# A nanobody against a cyanobacterial nucleotidyltransferase

A phenylalanine sits beside a tyrosine on one helix of the target, a putative nucleotidyltransferase from Cyanophyceae. The binder is a 123-residue nanobody with three binding loops, CDR1, CDR2 and CDR3.

Target sequence: MIQSISSAQLASYRAHGQKREQERREYQLLRQQKGWFVARQSAQILKQEFRAKRVKLFGSMLYLKRIHRESDLDIAVEGLIDCQYFQAVTRLLDLSDLSVDLVQVEHINTKLLTIINQEGVDL

Starting binder: QVQLQESGGGLVQAGGSLRLTCALSERLPDGFTVGWFRQPPGKEREFVASLSLRRGSTHYTDSVKGRFTISRDNAENTLYLQMNSLKTEDTAVYYCAARGGRYSEDPSLYFYWGQGTQVTVSS

In silico complex, binder last:
């Protein structure tokens, strides 16, 4: 078999792989920073405009390695009046191009509620 | 504020077809997911199909793939479930539902629900 790859080609191949991994990490960091910024804006709106009592961030935005291009902004809200749910989601979706997943803690199953209470971060 | 109303249920012989309709009282933002669930006699409500409004992507439970098709008509603000090659196992009350966020098979994450329409498949 004829040698097909030189030491210089191998070094270039490794450098390209390392650059792609660095770019992925930088994307994850930037998306997480944006997610937290929008989450804090969302909490302010929910509390001030919709009179919500508590708002938590949960889900993939809390964990850098779980963030990918389709990661939602997962927000748990307590005290949002049911008839305002549609208006609240719509208002939050207008803040950015992030997908927002808004859940009312009063209506979710016990398993998810436990996860939110244990892992969620108050905003 | 958002009301969902199912129609089109009824009695049909195995192998037949039905088209369920879900009329929505308001147009949902693209950040919503809409879907169909069903509750067979004596069983818990189970996921059937969903449609993400932002991407148009669909998801189906395995037992209905290739037989059921979820779709929508934005001009009429209407969601459809076309059910072909019906089996007696498809007998259930069918519900349309909506949530803010990506698809989920967990009914506790859907906030808006219709009242249901009965589908009975006879042998």
């Amino acid at each position: 078999m004829i040698q097909s790859i030189s030491s210089a080609q191998l070094a270039s191949y490794r450098a390209h792989g390392q650059k792609r991994e660095q770019e992925r990490r930088e994307y994850q960091l930037l998306r997480q920073q944006k997610g937290w910024f929008v989450a804090r804006q969302s909490a302010q709106i929910l509390k001030q405009e919709f009179r919500a009592k508590r708002v938590k961030l949960f889900g993939s935005m809390l964990y850098l390695k779980r963030i990918h291009r389709e990661s939602d902004l997962d927000i748990a809200v307590e005290g949002l009046i049911d008839c305002q749910y549609f208006q609240a989601v719509t208002r939050l979706l207008d803040l950015s191009d992030l997908s927002v997943d808004l859940v009312q803690v009063e209506h979710i199953n016990t398993k998810l509620l436990t996860i939110i209470n244990q892992e969620g971060v108050d905003l | 504020q958002v009301q969902l109303q199912e129609s089109g249920g009824g009695l049909v012989q195995a192998g037949g077809s039905l088209r369920l309709t879900c009329a929505l009282s308001e147009r949902l933002p693209d950040g919503f997911t809409v879907g169909w669930f069903r509750q067979p006699p004596g069983k818990e409500r189970e996921f059937v199909a969903s449609l993400s409004l932002r991407r148009g992507s669909t998801h189906y439970t395995d037992s209905v793939k290739g037989r059921f098709t979820i779709s929508r008509d934005n001009a009429e603000n209407t969601l459809y479930l076309q059910m072909n090659s019906l089996k007696t196992e498809d007998t259930a009350v069918y519900y349309c539902a909506a949530r803010g966020g990506r698809y989920s098979e967990d009914p506790s994450l859907y906030f808006y629900w219709g009242q249901g329409t009965q589908v009975t498949v006879s042998s």

Every structure and binding outcome here is computed, and none has been measured. Each mutant is made from, and compared with, the best design so far, called the parent. Mutations are always in the binder, which is numbered sequentially rather than by an antibody scheme.

## The three binding loops

Binder Phe32 lies in CDR1 and has no assignable contacts, because the starting design has no reliable placement on the target. What happens to predicted affinity when Phe32Tyr is introduced?

Prediction: Affinity falls, and the parent stays. The mutant cannot be placed reliably either, so no contact explains the cost of the added hydroxyl.

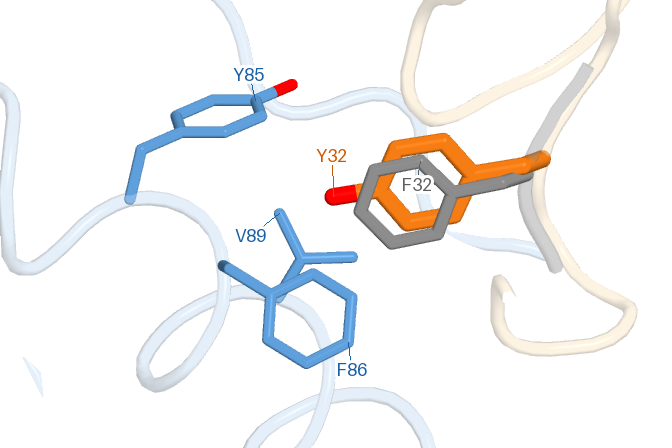
Phe32Tyr is shown with the old side chain in gray, the new one in orange, and target Tyr85, Phe86 and Val89 in blue. Only one of the repeated predictions is pictured each time, with dashes for its possible hydrogen bonds; the description keeps to bonds found in a majority of the models.

Arg55, in CDR2, likewise has no known partner. Where does the Arg55Ser mutant land relative to the parent?

Prediction: On par, and the mutation is not kept. Trading a long, positive side chain for a small polar one leaves the binding mode unresolved.

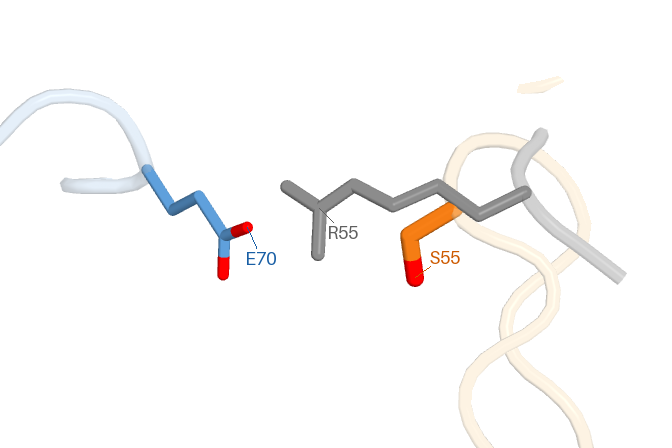
Arg55Ser is shown with target Glu70.

Arg102 belongs to CDR3 of the same unplaced parent. Where does Arg102Lys stand in terms of binding the target?

Prediction: Level with the parent, which is retained. Lysine preserves the charge, but with neither design docked convincingly, the tie says little about whether the two are interchangeable at an interface.

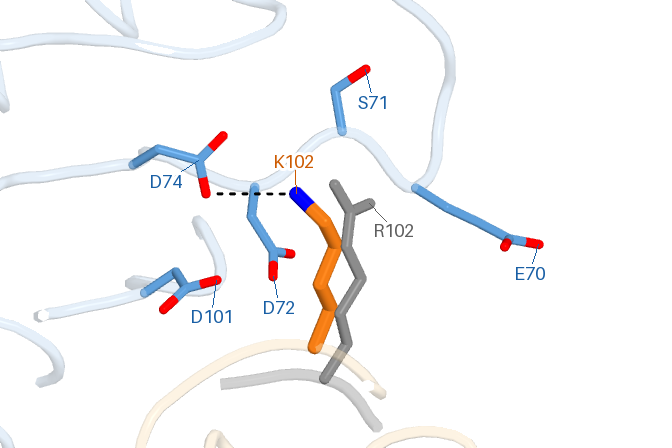
Arg102Lys is shown with target Glu70, Asp72, Asp74 and Asp101.

Phe111 lies late in CDR3, also without established contacts. Briefly, what does Phe111Val do to binding?

Prediction: It improves it greatly, and this mutant becomes the parent. The binder now takes a defined position, with Val111 against target Tyr85. The phenyl ring may have been too bulky to let CDR3 settle there.

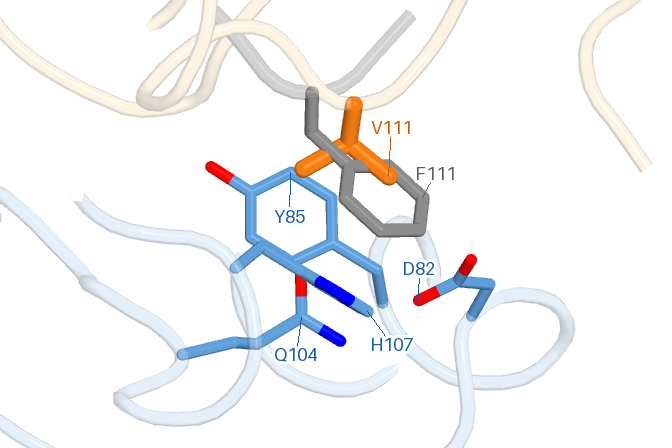
Phe111Val is shown with target Asp82, Tyr85, Gln104 and His107.

## CDR3 around target Tyr85

Gly100 in CDR3 hydrogen-bonds through its backbone to target Tyr85 and to the backbone of target Leu102. Would Gly100Ala strengthen the binder's grip?

Prediction: No, it weakens the grip, and glycine stays. Ala100 touches target Val89 but makes neither bond. The backbone of binder Arg102 switches its hydrogen bond from target Asp101 to Asp72, and binder Leu28 leaves target Phe86. Even a methyl group seems to push the loop off the target's strand.

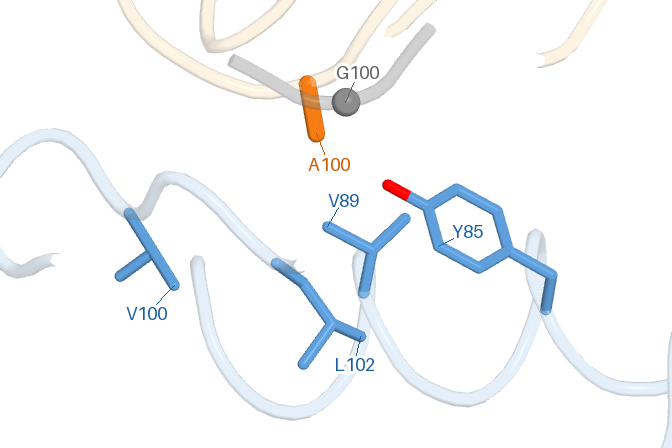
Gly100Ala is shown with target Tyr85, Val89, Val100 and Leu102.

Binder Val111 rests against target Tyr85. Would the nanobody bind better or worse after Val111Ile?

Prediction: Much worse, so valine remains. Ile111 still meets Tyr85, and binder Arg54 gains a hydrogen bond to the backbone of target Asp97. However, the backbone bonds from binder Gly100 to target Leu102 and from binder Arg102 to target Asp101 disappear. One extra carbon probably displaces the loop.

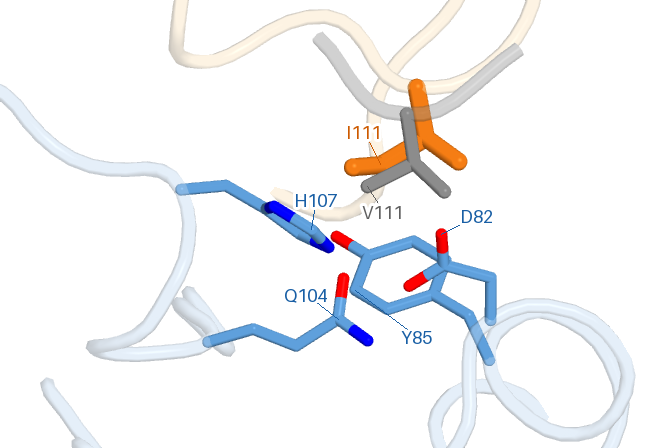
Val111Ile is shown with target Asp82, Tyr85, Gln104 and His107.

Binder Gly100 holds target Tyr85 and Leu102 by backbone alone. What happens to affinity when Gly100Leu is introduced?

Prediction: Affinity falls steeply, and the parent stands. Leu100 nestles among target Val89, Leu93, Val100 and Leu102, while binder Pro29 reaches target Leu93 and binder Ser108 bonds to target Asn109. Yet glycine's hydrogen bonds are gone, as is the Arg102 backbone bond to target Asp101, and binder Leu28 and Leu109 lose packing. Added hydrophobic contact apparently cannot replace a close backbone fit.

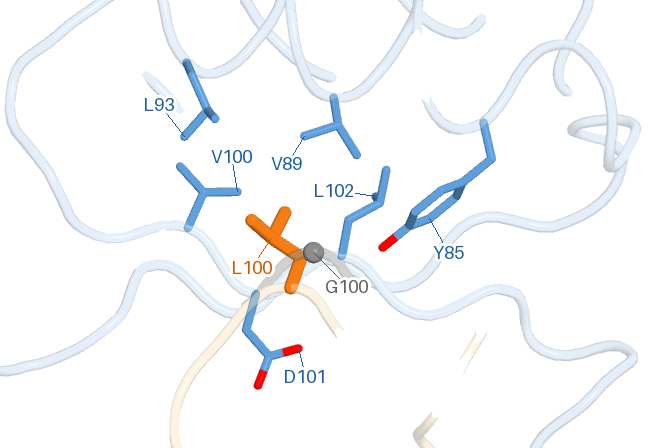
Gly100Leu is shown with target Tyr85, Val89, Leu93, Val100 and Leu102.

Val111Glu puts a carboxylate where valine touches target Tyr85. Where does this mutant land relative to the parent?

Prediction: Far below it, and it is discarded. The binder no longer docks in a trustworthy way. Glutamate is longer than valine and costly to bury, and target Asp82 may repel it, though no contacts are available to confirm this.

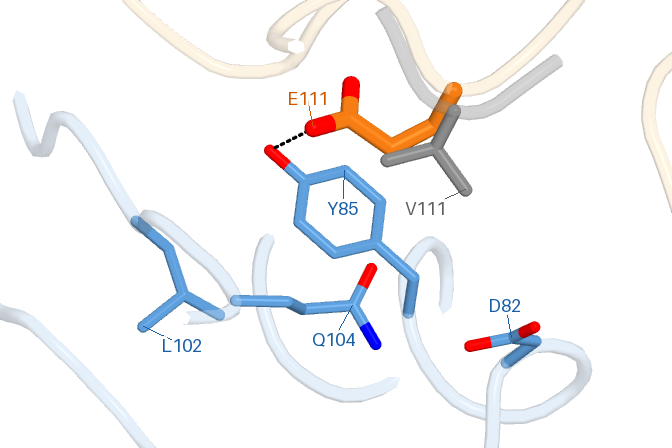
Val111Glu is shown with target Asp82, Tyr85, Leu102 and Gln104.

## The acidic patch and the helix face

Binder Arg102 forms salt bridges with target Asp72, Asp74 and Asp101, and its backbone also bonds to Asp101. Where does Arg102Tyr stand in terms of binding?

Prediction: Far behind the parent, which keeps its arginine. No dependable complex emerges, plausibly because a neutral ring cannot balance the clustered negative charges.

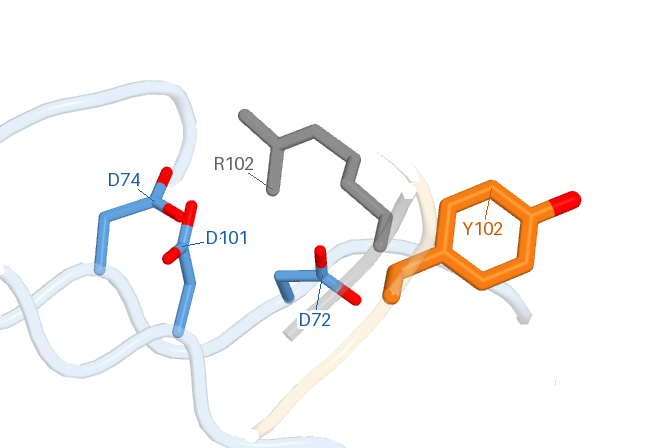
Arg102Tyr is shown with target Asp72, Asp74 and Asp101.

In CDR1, Leu28 leans on Phe86 of the target's helix. Briefly, what does Leu28Phe do to binding?

Prediction: It improves it, and the mutation is carried forward. Phe28 keeps the contact with Phe86, and binder Glu26 now joins it there. A broad aromatic side chain may cover the target's ring better than leucine does.

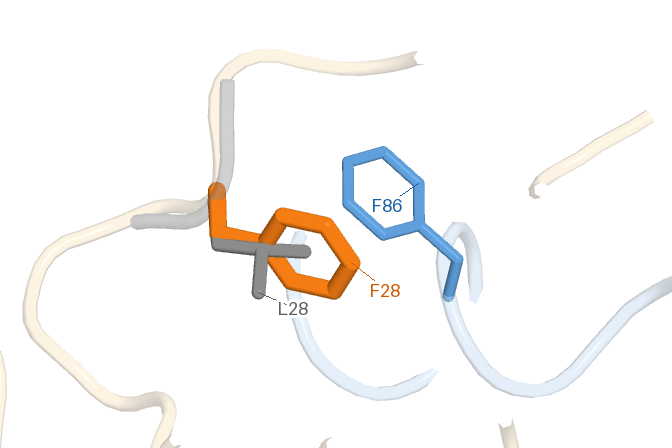
Leu28Phe is shown with target Phe86.

In this parent, Arg102 still pairs with target Asp72, Asp74 and Asp101. Would Arg102Gln strengthen the grip?

Prediction: No, it weakens the grip severely and is dropped. Gln102 lies against target Asp72 and hydrogen-bonds to the backbone of target Glu70, but forms no salt bridges. Binder Gly100 loses its bond to target Leu102, and Val111 loses a contact it has in this parent with target Asp82. Polarity without charge appears insufficient.

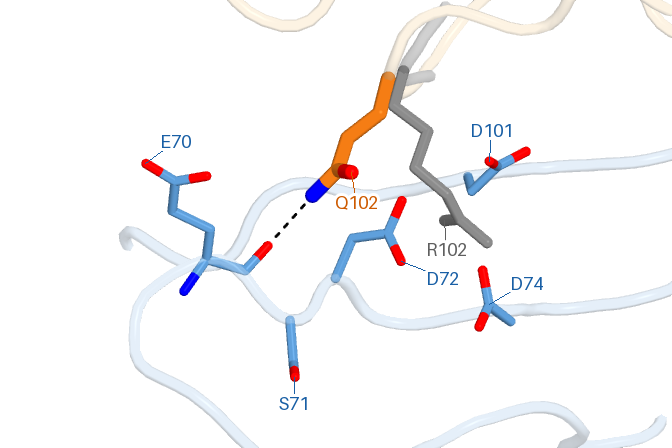
Arg102Gln is shown with target Glu70, Asp72, Asp74 and Asp101.

Binder Gly100 retains its backbone bonds to target Tyr85 and Leu102. With Phe28 present, would the nanobody bind better or worse after Gly100Ala?

Prediction: Much worse, and glycine is kept. Ala100 trades those bonds for packing against target Tyr85 and Val89, and binder Arg102 loses both its salt bridge and its backbone bond to target Asp101. Binder Pro29 slides from target Thr90 to Leu93, suggesting that the methyl group shifts more than its own loop.

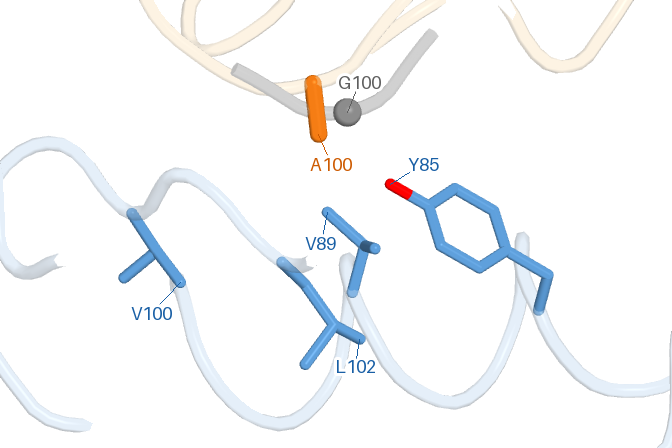
Gly100Ala is shown with target Tyr85, Val89, Val100 and Leu102.

Binder Arg102 bridges the target's aspartate cluster. What happens to affinity when Arg102Tyr is introduced alongside Phe28?

Prediction: Affinity falls sharply, leaving the parent unchanged. This time the mutant docks, but Tyr102 only grazes target Asp72 and Asp101, and the bond from binder Gly100 to target Leu102 is lost. As with glutamine, the missing charge is the likely cause.

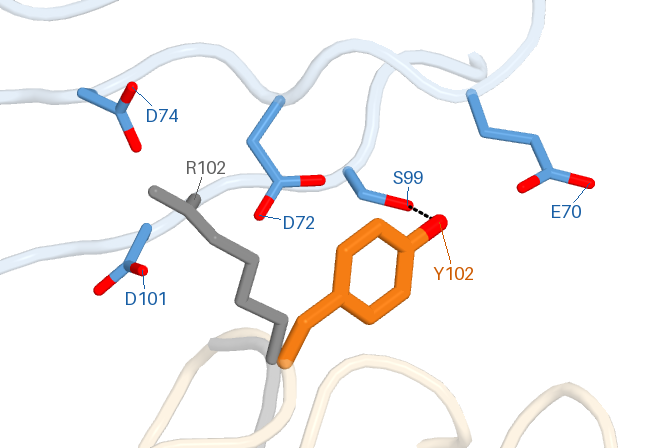
Arg102Tyr is shown with target Glu70, Asp72, Asp74, Ser99 and Asp101.

## The later stretch of CDR3 and its surroundings

Binder Ser108 touches target Ile108 and hydrogen-bonds to the backbone of target Asn109. Binder Tyr112 lies against target Tyr85 and Phe86 and bonds to the backbone of Asp82 and Phe86. Where does Ser108Met/Tyr112Lys land relative to the parent?

Prediction: Far below it, and neither mutation is kept. The binder has no credible placement. Losing serine's hydroxyl, tyrosine's ring and hydroxyl, or both could be responsible, since the mutations are not tested apart.

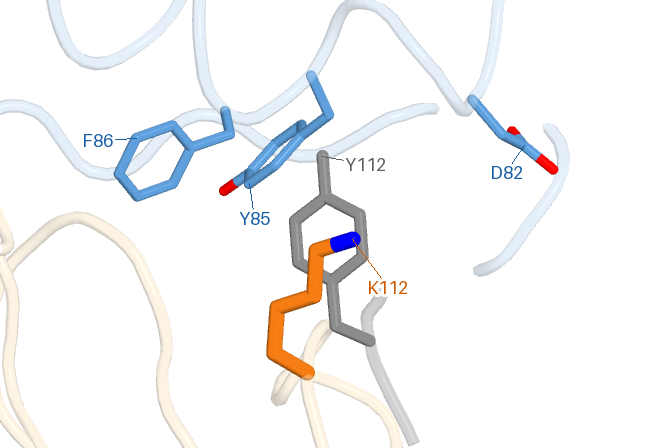
Tyr112Lys is shown with target Asp82, Tyr85 and Phe86.

Binder Val111 fits against target Asp82 and Tyr85. Where does Val111Lys stand in terms of binding?

Prediction: Far behind the parent, so valine stays. Lys111 keeps both contacts and even adds a salt bridge to Asp82. However, the backbone bonds from CDR3 to target Asp101 and Leu102 break, and binder Glu26 leaves target Phe86. Phenylalanine, isoleucine, glutamate and lysine are all larger than valine, which points to a size limit.

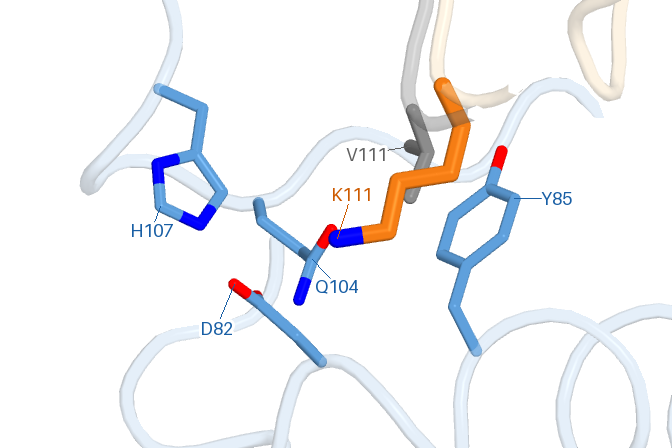
Val111Lys is shown with target Asp82, Tyr85, Gln104 and His107.

Tyr103 in CDR3 makes no lasting contact with the target. Briefly, what does Tyr103Asn do to binding?

Prediction: It improves it, giving a new parent. Asn103 has no consistent partner either. Elsewhere, binder Arg102 gains packing against target Asp72, binder Arg55 bonds to the backbone of target Glu70, and binder Leu109 loses target Leu112. The benefit may come through loop shape, but the contacts do not settle it.

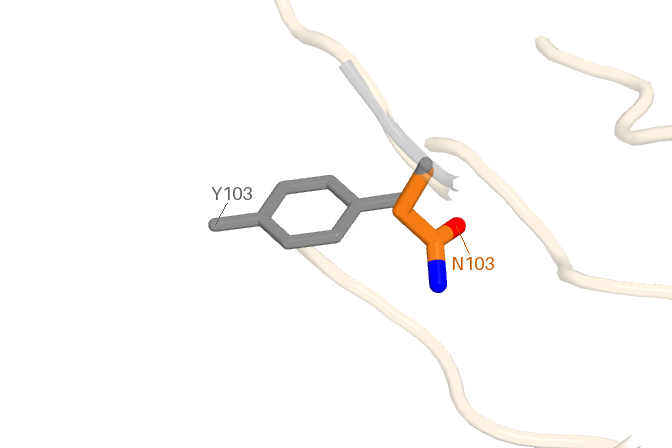
Tyr103Asn is shown with no target residue close enough to draw.

Val34 in CDR1 has no persistent target contact, while Leu109 in CDR3 sits on target Val103 and Ile108. Would Val34Leu/Leu109Ile strengthen the grip?

Prediction: Yes, it strengthens binding, and both mutations are kept. Leu34 likewise lacks a stable target partner, and Ile109 touches the same pair as before. Binder Ser108 gains packing against target Asn109, while Arg55 loses its bond to the backbone of target Glu70. Subtle repacking may help, but neither mutation can be credited alone.

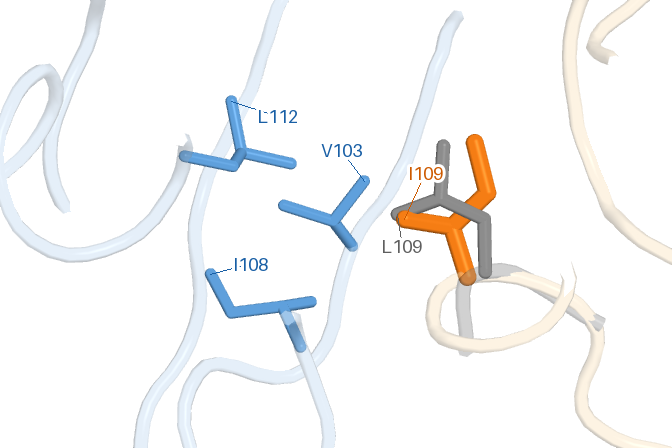
Leu109Ile is shown with target Val103, Ile108 and Leu112.

## The whole interface

The best design overall is Leu28Phe/Val34Leu/Tyr103Asn/Leu109Ile/Phe111Val. It is predicted to bind far better than the starting design, through a confidently modelled interface.

Final binder: QVQLQESGGGLVQAGGSLRLTCALSERFPDGFTLGWFRQPPGKEREFVASLSLRRGSTHYTDSVKGRFTISRDNAENTLYLQMNSLKTEDTAVYYCAARGGRNSEDPSIYVYWGQGTQVTVSS

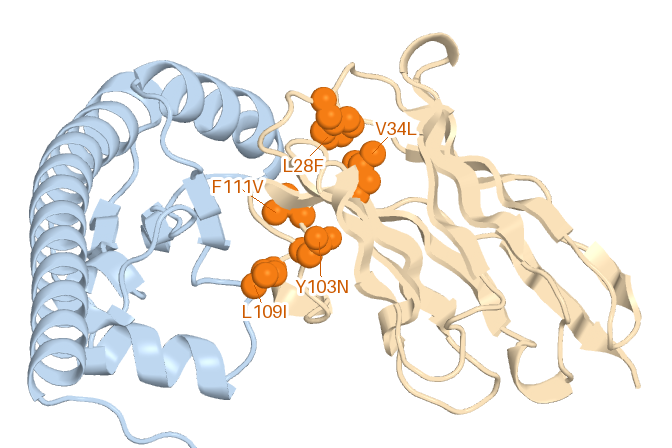
The final complex is shown with the target in pale blue, the binder in pale orange, and side chains that differ from the start as orange spheres.

The predictions favor a CDR3 that lies close against the target's strand at Asp101 and Leu102. That means glycine at binder position 100 for backbone hydrogen bonding, arginine at 102 for target Asp72, Asp74 and Asp101, and a compact valine at 111 against target Asp82, Tyr85 and Gln104.

They also favor aromatic cover for target Phe86, supplied by binder Phe28, Phe32 and Tyr112, with the most direct evidence for Phe28. Around target Val103, Ile108 and Asn109, the best model uses a small hydrogen-bonding serine at binder position 108 and an aliphatic side chain at 109, though neither position is tested alone. Away from direct contact, asparagine is preferred to tyrosine at binder position 103.

The predictions disfavor adding a side chain at binder position 100, removing the charge at 102, or exceeding valine's size at 111. In these models, extra hydrophobic packing or a new salt bridge does not make up for losing the backbone hydrogen bonds between CDR3 and the target.